# Fitting a helical minibinder to a putative gamma-glutamylcyclotransferase

The site on this target, a putative gamma-glutamylcyclotransferase from Desulfobacterales, mixes aromatic rings with acidic side chains. A binder has to cover the nonpolar surfaces while leaving the charged groups access to water or a suitable partner. Here a 90-residue minibinder meets the site with two helices. All complexes are modeled, so the structures and binding outcomes are predictions rather than measurements.

Target sequence, possibly one domain of the protein: MNIFAYGTLWIPDVMYAVTAREFRFKNAILRGYARFTVKGESYPGIIPVTDAVTEGIIYFDVDELSLERLDAFEGDLYQRKPVRVETKEREIQDAEAYVVKPKFRDHLSSSDWNMKEFDQKHLKAFLETYQGFQKNL

Starting binder: SIKEIIDKAIEKRQKELLKEAKEKKKEALKELKKEIKEIKKKYGKEEAKEKIKELKEKYSEEMKLFVLQKFVEYMASPKKLRVLQIELEQ

Here is the predicted structure of the unmutated complex.
Amino acid sequence: MNIFAYGTLWIPDVMYAVTAREFRFKNAILRGYARFTVKGESYPGIIPVTDAVTEGIIYFDVDELSLERLDAFEGDLYQRKPVRVETKEREIQDAEAYVVKPKFRDHLSSSDWNMKEFDQKHLKAFLETYQGFQKNL
Amino acid sequence: SIKEIIDKAIEKRQKELLKEAKEKKKEALKELKKEIKEIKKKYGKEEAKEKIKELKEKYSEEMKLFVLQKFVEYMASPKKLRVLQIELEQ
Repeated sequence: MNIFAYGTLWIPDVMYAVTAREFRFKNAILRGYARFTVKGESYPGIIPVTDAVTEGIIYFDVDELSLERLDAFEGDLYQRKPVRVETKEREIQDAEAYVVKPKFRDHLSSSDWNMKEFDQKHLKAFLETYQGFQKNL
Repeated sequence: SIKEIIDKAIEKRQKELLKEAKEKKKEALKELKKEIKEIKKKYGKEEAKEKIKELKEKYSEEMKLFVLQKFVEYMASPKKLRVLQIELEQ
């Protein structure tokens, strides 16, 4: 199964931490969905929006055990749905993406999610711990 | 309110996870320094240098995985607790 990621799983180190596996990947876009930050949280969701475009990454050949780990990581806010994505080379690929369930749609903010802001506020704190360890080796 | 209780639980859990990563760093560095000292006592200069390089690589890889796993838990806990909040408020 191919997985389109547009949020925290767009970072390959996060995908590896969740699944314990590495997958081939390409940059891709998903048309017809918009990405928003979940209210009061540091991670996003997508919902159907006419003419919207969401950028991200497609991971190829994600095995069933890894899908189970990803479903557990994303939790009940999302459902995994069939989508079609376009790669940089203009290839159309079938994939699945984690889409916010309709009953939780009101929990999305009106602001797009920004990977740089997420990296600076949350991921950086953990990476600095690792980088500080390396500096003292 | 339920929201306030959940917000505090998320904040507490996220602080704990970051603290655990920082404490593991301190503990791992202390343990690494101990092992390097023992290698230097046991082996000749060139053999010790190679063993220390391998040991540092091992500790670095283990620390990276530990930190990433703590970060995964840091990100997963708000998702679970927020769904719980929504269900309790219905």

Every replacement is in the binder, and target residues are identified as such.

## 1. Val72→Ala

Val72, in the second helix, rests against target Ala17, Val18 and Phe73. Against the starting design, Val72→Ala is predicted to leave binding about the same. Alanine keeps only the Ala17 contact, while binder Val67 picks up target Tyr130. Filling this nonpolar patch completely seems unnecessary. The starting design stays.

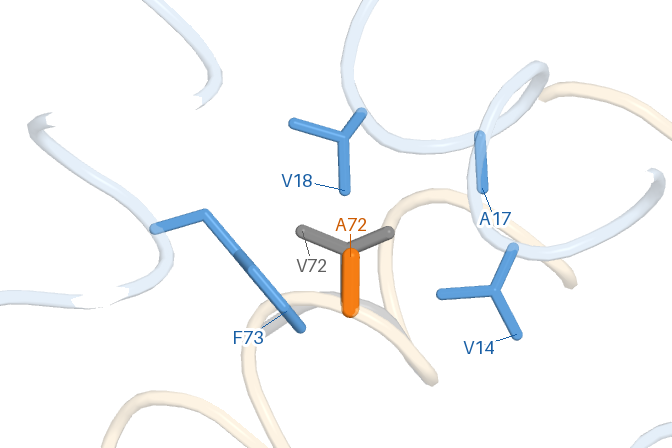
Val72→Ala near target Val14, Ala17, Val18 and Phe73, with the old side chain gray, the new one orange and target residues blue. Dashes in these pictures mark polar contacts in a single prediction; the discussion ignores those that don't recur across predictions.

## 2. Leu17→Ala and Ser60→Met

Leu17, in the first helix, only grazes target Phe126, and Ser60, in the second, hydrogen-bonds to target Tyr130. For this variant, predicted affinity stays roughly level with the starting design. Ala17 remains marginal, and Met60 gives up the hydrogen bond to lie against target Gln134 and Leu137. The added packing may offset the lost bond. Neither replacement is kept.

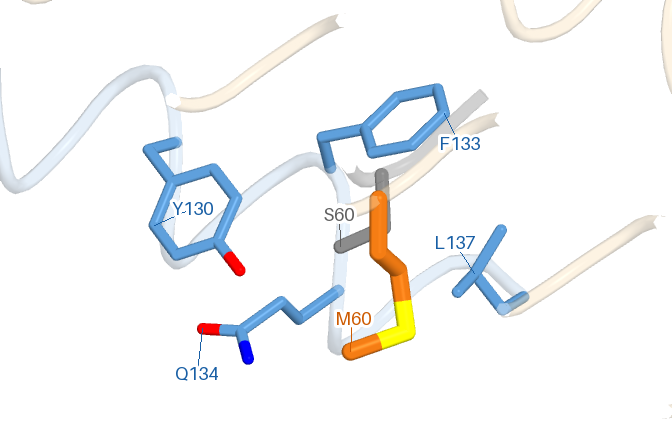
Ser60→Met beside target Tyr130, Phe133, Gln134 and Leu137.

## 3. Leu65→Phe and Ala76→Lys

Along the second helix, Leu65 touches target Tyr16 and Ala76 touches target Phe73. Per the model, binding after these replacements moves upward. Both new residues keep the same partners, and binder Pro78 gains target Tyr43. A phenyl ring and lysine's long hydrocarbon stem may each cover an aromatic neighbor more fully, though their contributions cannot be separated. This becomes the best design so far.

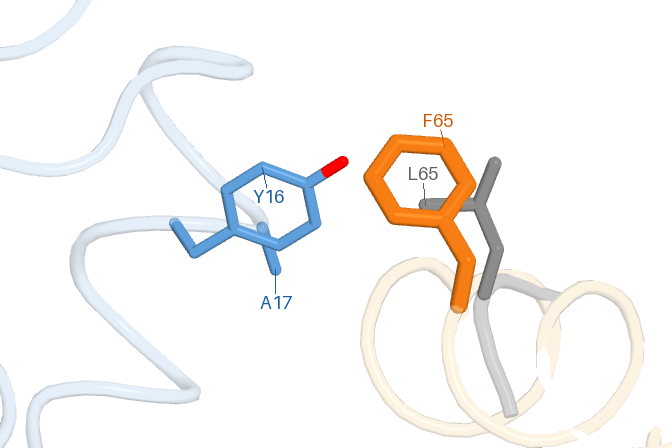
Leu65→Phe next to target Tyr16 and Ala17.

## 4. Lys56→Arg and Leu68→Arg

Lys56 lies against target Leu137, and Leu68, midway along the second helix, against target Asp13. With both replaced, binding is expected to decrease sharply relative to the best design so far. The model cannot place the binder reliably, so no new contacts can be read, and this round alone cannot say which arginine is responsible. Both are dropped.

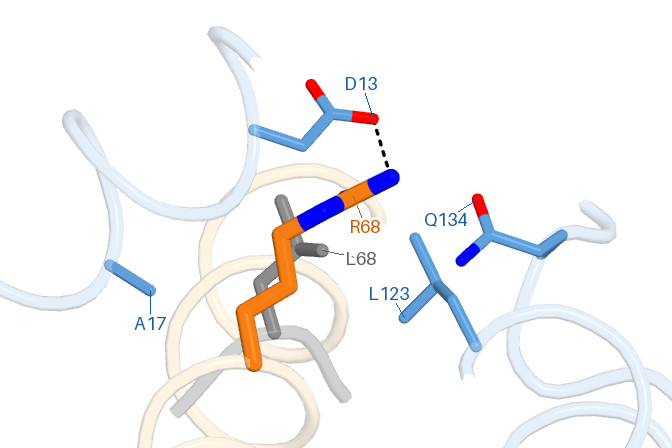
Leu68→Arg with target Asp13, Ala17, Leu123 and Gln134.

## 5. Ser60→Lys and Lys79→Arg

Ser60 hydrogen-bonds to target Tyr130, while Lys79 packs against target Tyr43 and forms a salt bridge with target Glu74. Against the best design so far, the pair is predicted to make a poorer binder. Lys60 loses the hydrogen bond but touches target Tyr130, Gln134 and Leu137. Arg79 keeps the salt bridge and adds hydrogen bonds to target Thr8 and the Tyr43 backbone, while binder Pro78 loses Tyr43. These contacts do not readily explain the decline, and the pair is set aside.

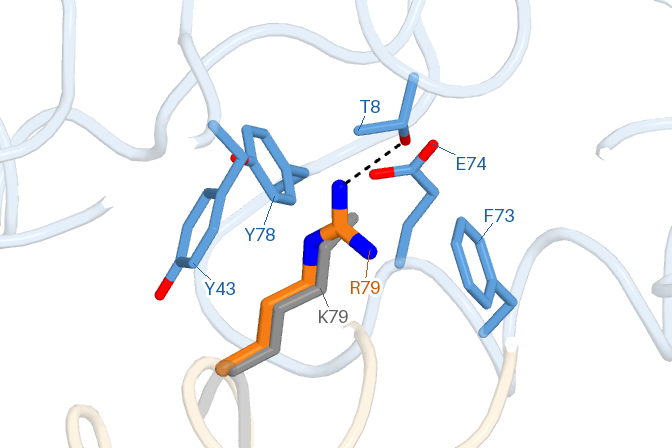
Lys79→Arg among target Thr8, Tyr43, Phe73, Glu74 and Tyr78.

## 6. Gln14→Lys and Tyr74→Phe

Gln14, in the first helix, has no lasting target contact. Tyr74, in the second, packs against target His122 and Phe126 and hydrogen-bonds to the histidine. For this variant, predicted affinity rises above the best design so far.

Phe74 preserves the ring packing. Lys14 now hydrogen-bonds to target His122 and the backbone of target Lys121, and lies along Phe126. Binder Leu17 also settles onto Phe126, and binder Ala21 and Val67 reach target Thr129. Lysine may take over the lost hydroxyl's role while drawing the first helix closer. Both replacements are carried forward.

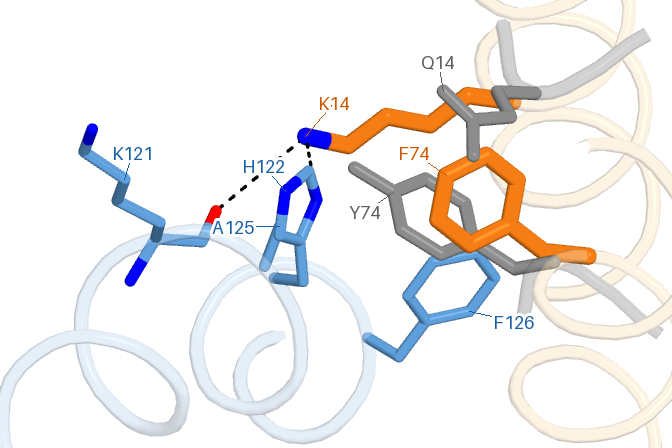
Tyr74→Phe and Gln14→Lys around target Lys121, His122, Ala125 and Phe126.

## 7. Leu29→Ile and Lys79→Glu

Leu29, in the first helix, touches target Phe133 and Asn136. Lys79 lies against target Tyr43 and Phe73 and pairs with Glu74. Per the model, binding moves steeply downward from the best design so far. Ile29 retains its partners, but Glu79 loses the salt bridge and packing and only brushes target Glu41. A negative charge near two target glutamates is the likelier cause, although it is not tested alone. The variant is discarded.

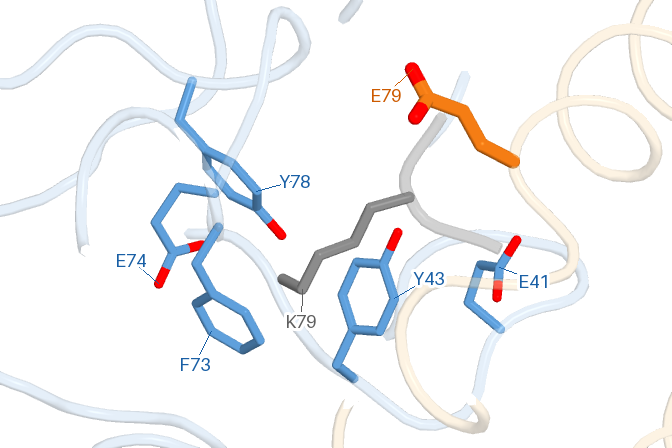
Lys79→Glu near target Glu41, Tyr43, Phe73, Glu74 and Tyr78.

## 8. Val72→Phe and Val83→Phe

Val72 contacts target Ala17, Val18 and Phe73, and Val83, toward the end of the same helix, contacts target Asp76, Leu77 and Phe104. With these replacements, binding is expected to fall far below the best design so far. No dependable binding arrangement emerges. One or both rings may be too large for the space valine occupies, and both valines stay.

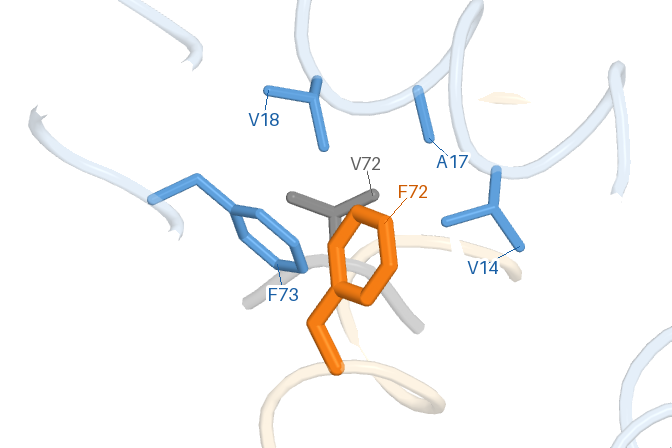
Val72→Phe with target Val14, Ala17, Val18 and Phe73.

## 9. Leu68→Arg

This time Leu68, which rests on target Asp13, is replaced alone. Against the best design so far, Leu68→Arg is predicted to leave a much poorer binder. Its placement is again uncertain, so this replacement could by itself account for round 4. Despite the nearby aspartate, the position probably lacks the room or water access that arginine needs. Leucine is retained.

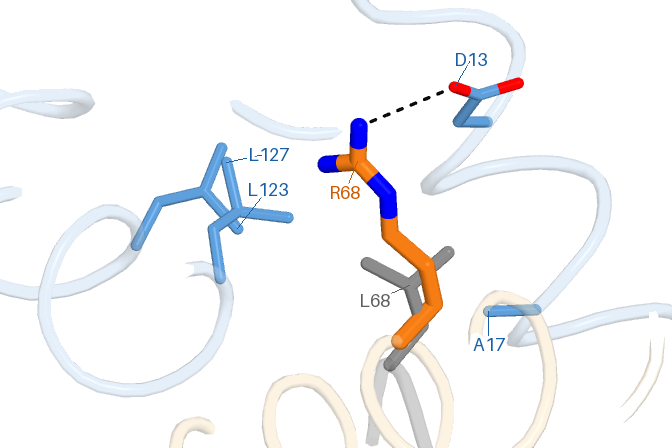
Leu68→Arg amid target Asp13, Ala17, Leu123 and Leu127.

## 10. Ser60→Trp and Met63→Phe

Ser60 hydrogen-bonds to target Tyr130, and Met63, a turn away, packs against target Tyr130 and Phe133. For this variant, predicted affinity falls well below the best design so far. Trp60 contacts target Tyr130 and Gln134 without the hydrogen bond. Phe63 adds target Thr129, which binder Val67 loses. Since the variant with Met60 also lacks that bond and holds level, crowding by the rigid rings is a more plausible explanation. Neither is adopted.

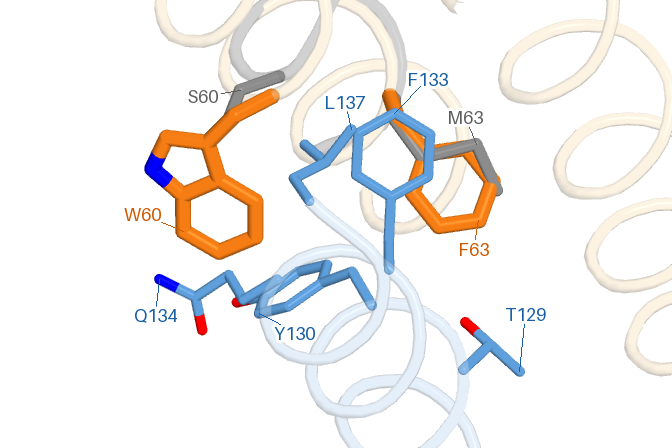
Ser60→Trp and Met63→Phe beside target Thr129, Tyr130, Phe133, Gln134 and Leu137.

## 11. Val72→Leu and Val83→Ile

Val72 sits on target Ala17, Val18 and Phe73, and Val83 on target Asp76, Leu77 and Phe104. Per the model, binding moves sharply downward from the best design so far. Leu72 loses Val18, and Ile83 holds no stable contact. Binder Lys14 also loses its hydrogen bond to target His122, and binder Lys79 leaves target Tyr43 and Phe73. Even modest extra bulk may unseat the helix, consistent with round 8, though both rounds change the two positions together. The valines remain.

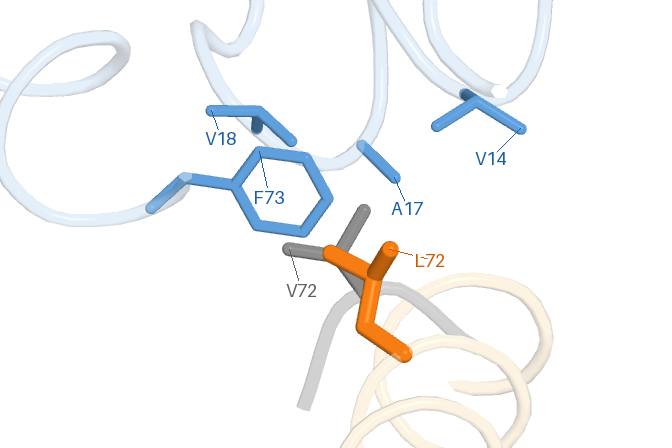
Val72→Leu near target Val14, Ala17, Val18 and Phe73.

## 12. Lys25→Met

Lys25, in the first helix, lies across target Thr129 and Phe133. With Lys25→Met, binding is expected to increase relative to the best design so far. Methionine keeps Phe133, binder Lys22 takes up Thr129, and the backbone of binder Ser60 adds a hydrogen bond to target Tyr130. Binder Lys56 and Val67 lose target Leu137 and Thr129, respectively. Methionine probably suits the spot because it covers the ring without bringing a charge alongside it. The replacement is carried forward.

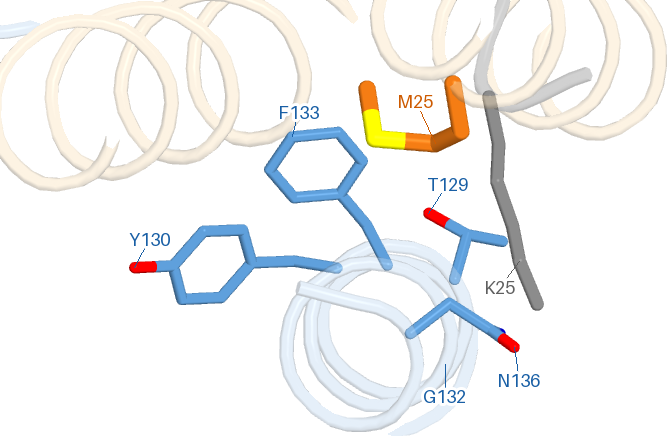
Lys25→Met with target Thr129, Tyr130, Gly132, Phe133 and Asn136.

## 13. Lys56→Tyr and Gln69→Ile

These second-helix residues are now peripheral, with Lys56 skimming target Leu137 and Gln69 skimming target Ala17. Against the best design so far, the pair is predicted to make a far poorer binder. The model finds no trustworthy placement, and the faint original contacts do not explain so large a loss. Both replacements are dropped.

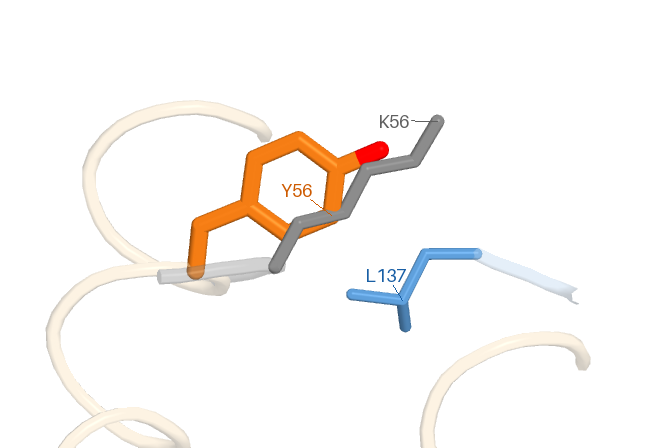
Lys56→Tyr near target Leu137, with the variant laid onto the earlier design's pose.

## 14. Phe65→Lys and Phe71→Arg

Phe65 covers target Tyr16 and Ala17, while Phe71 nestles among target Phe118, His122, Leu123 and Phe126. For this variant, predicted affinity falls far below the best design so far. The complex is too uncertain to give contacts. Putting a charge into the largely nonpolar pocket around position 71 is a likely cost, but losing the ring at 65 may also contribute. Both phenylalanines stay.

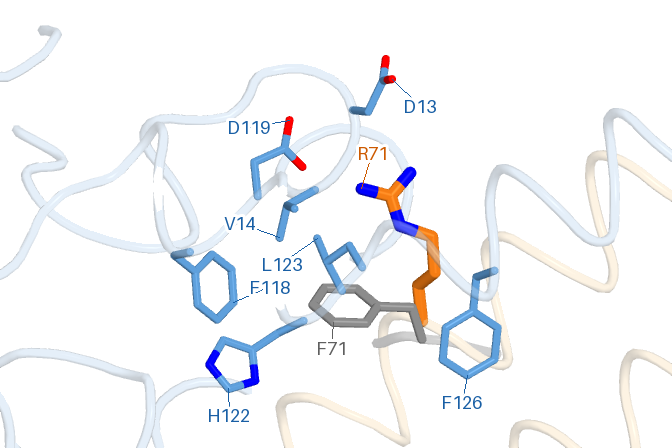
Phe71→Arg among target Asp13, Val14, Phe118, His122, Leu123 and Phe126.

## 15. Leu32→Ala and Pro78→Lys

Leu32, in the first helix, makes glancing contact with target Leu137, and Pro78, in the second, rests on target Tyr43. Per the model, binding moves neither clearly up nor down from the best design so far. Ala32 stays marginal, and Lys78 trades the tyrosine for a salt bridge with target Glu41. Smaller gains and losses elsewhere, including loss of the Ser60 side-chain hydrogen bond, may cancel out. The variant is not adopted.

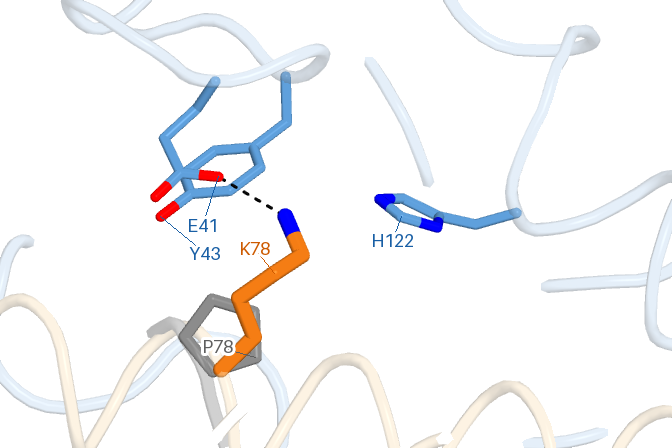
Pro78→Lys near target Glu41, Tyr43 and His122.

## 16. Met75→Arg and Ile86→Val

Met75 packs against target Tyr43 and Phe73, and Ile86, near the binder's end, against target Phe104 and His107. With both replaced, binding is expected to decrease greatly relative to the best design so far. Arg75 keeps both rings, hydrogen-bonds to target Thr8 and pairs with target Glu74, but binder Lys79 loses its packing on those rings. The shorter Val86 has no persistent contact. Burying arginine's charge, losing the packing at 86, or both may outweigh the new polar bonds. Neither replacement is kept.

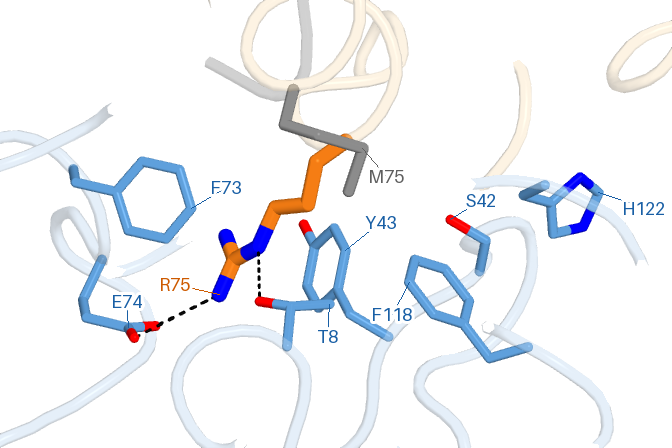
Met75→Arg among target Thr8, Tyr43, Phe73, Glu74, Phe118 and His122.

## The resulting design

The best design overall comes from round 12 and carries Gln14→Lys, Lys25→Met, Leu65→Phe, Tyr74→Phe and Ala76→Lys. It is predicted to bind far better than the starting design, with a confidently modeled interface.

Final binder: SIKEIIDKAIEKRKKELLKEAKEKMKEALKELKKEIKEIKKKYGKEEAKEKIKELKEKYSEEMKFFVLQKFVEFMKSPKKLRVLQIELEQ

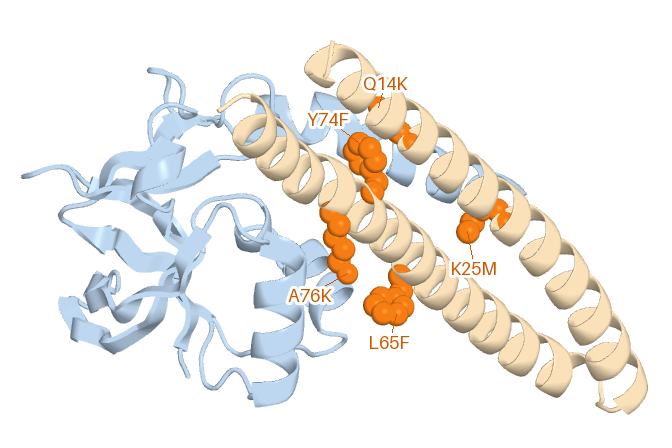
The whole final complex, with the target pale blue, the binder pale orange and side chains that differ from the start as orange spheres.

## What this target wants from a binder

The predictions favor a largely nonpolar face on the second helix. Binder Phe71 and Phe74 meet target His122 and Phe126, Leu68 meets target Asp13 and Leu127, and Phe65 covers target Tyr16. Flexible Met63 and Met75 lie against the target's aromatic rings, as does the stem of Lys76, and Ile86 reaches target Phe104. On the first helix, the predictions favor uncharged Met25 against target Phe133, and Lys14, introduced together with Phe74, as a hydrogen-bond partner for target His122.

Positive side chains appear best placed where they can reach the target's acids, with binder Lys64, Lys79 and Arg82 pairing with target Asp13, Glu74 and Glu41, respectively. Small residues seem to suit binder positions 72 and 83, with valine at both or alanine at 72.

The clearest replacement to avoid is arginine at 68. On the weaker evidence of paired replacements, the predictions also disfavor arginine at 71 or 75, a negative charge at 79, large rings at 60 and 63, and enlarging 72 and 83 together. Extra hydrogen bonds or salt bridges do not by themselves bring better predicted binding at this site.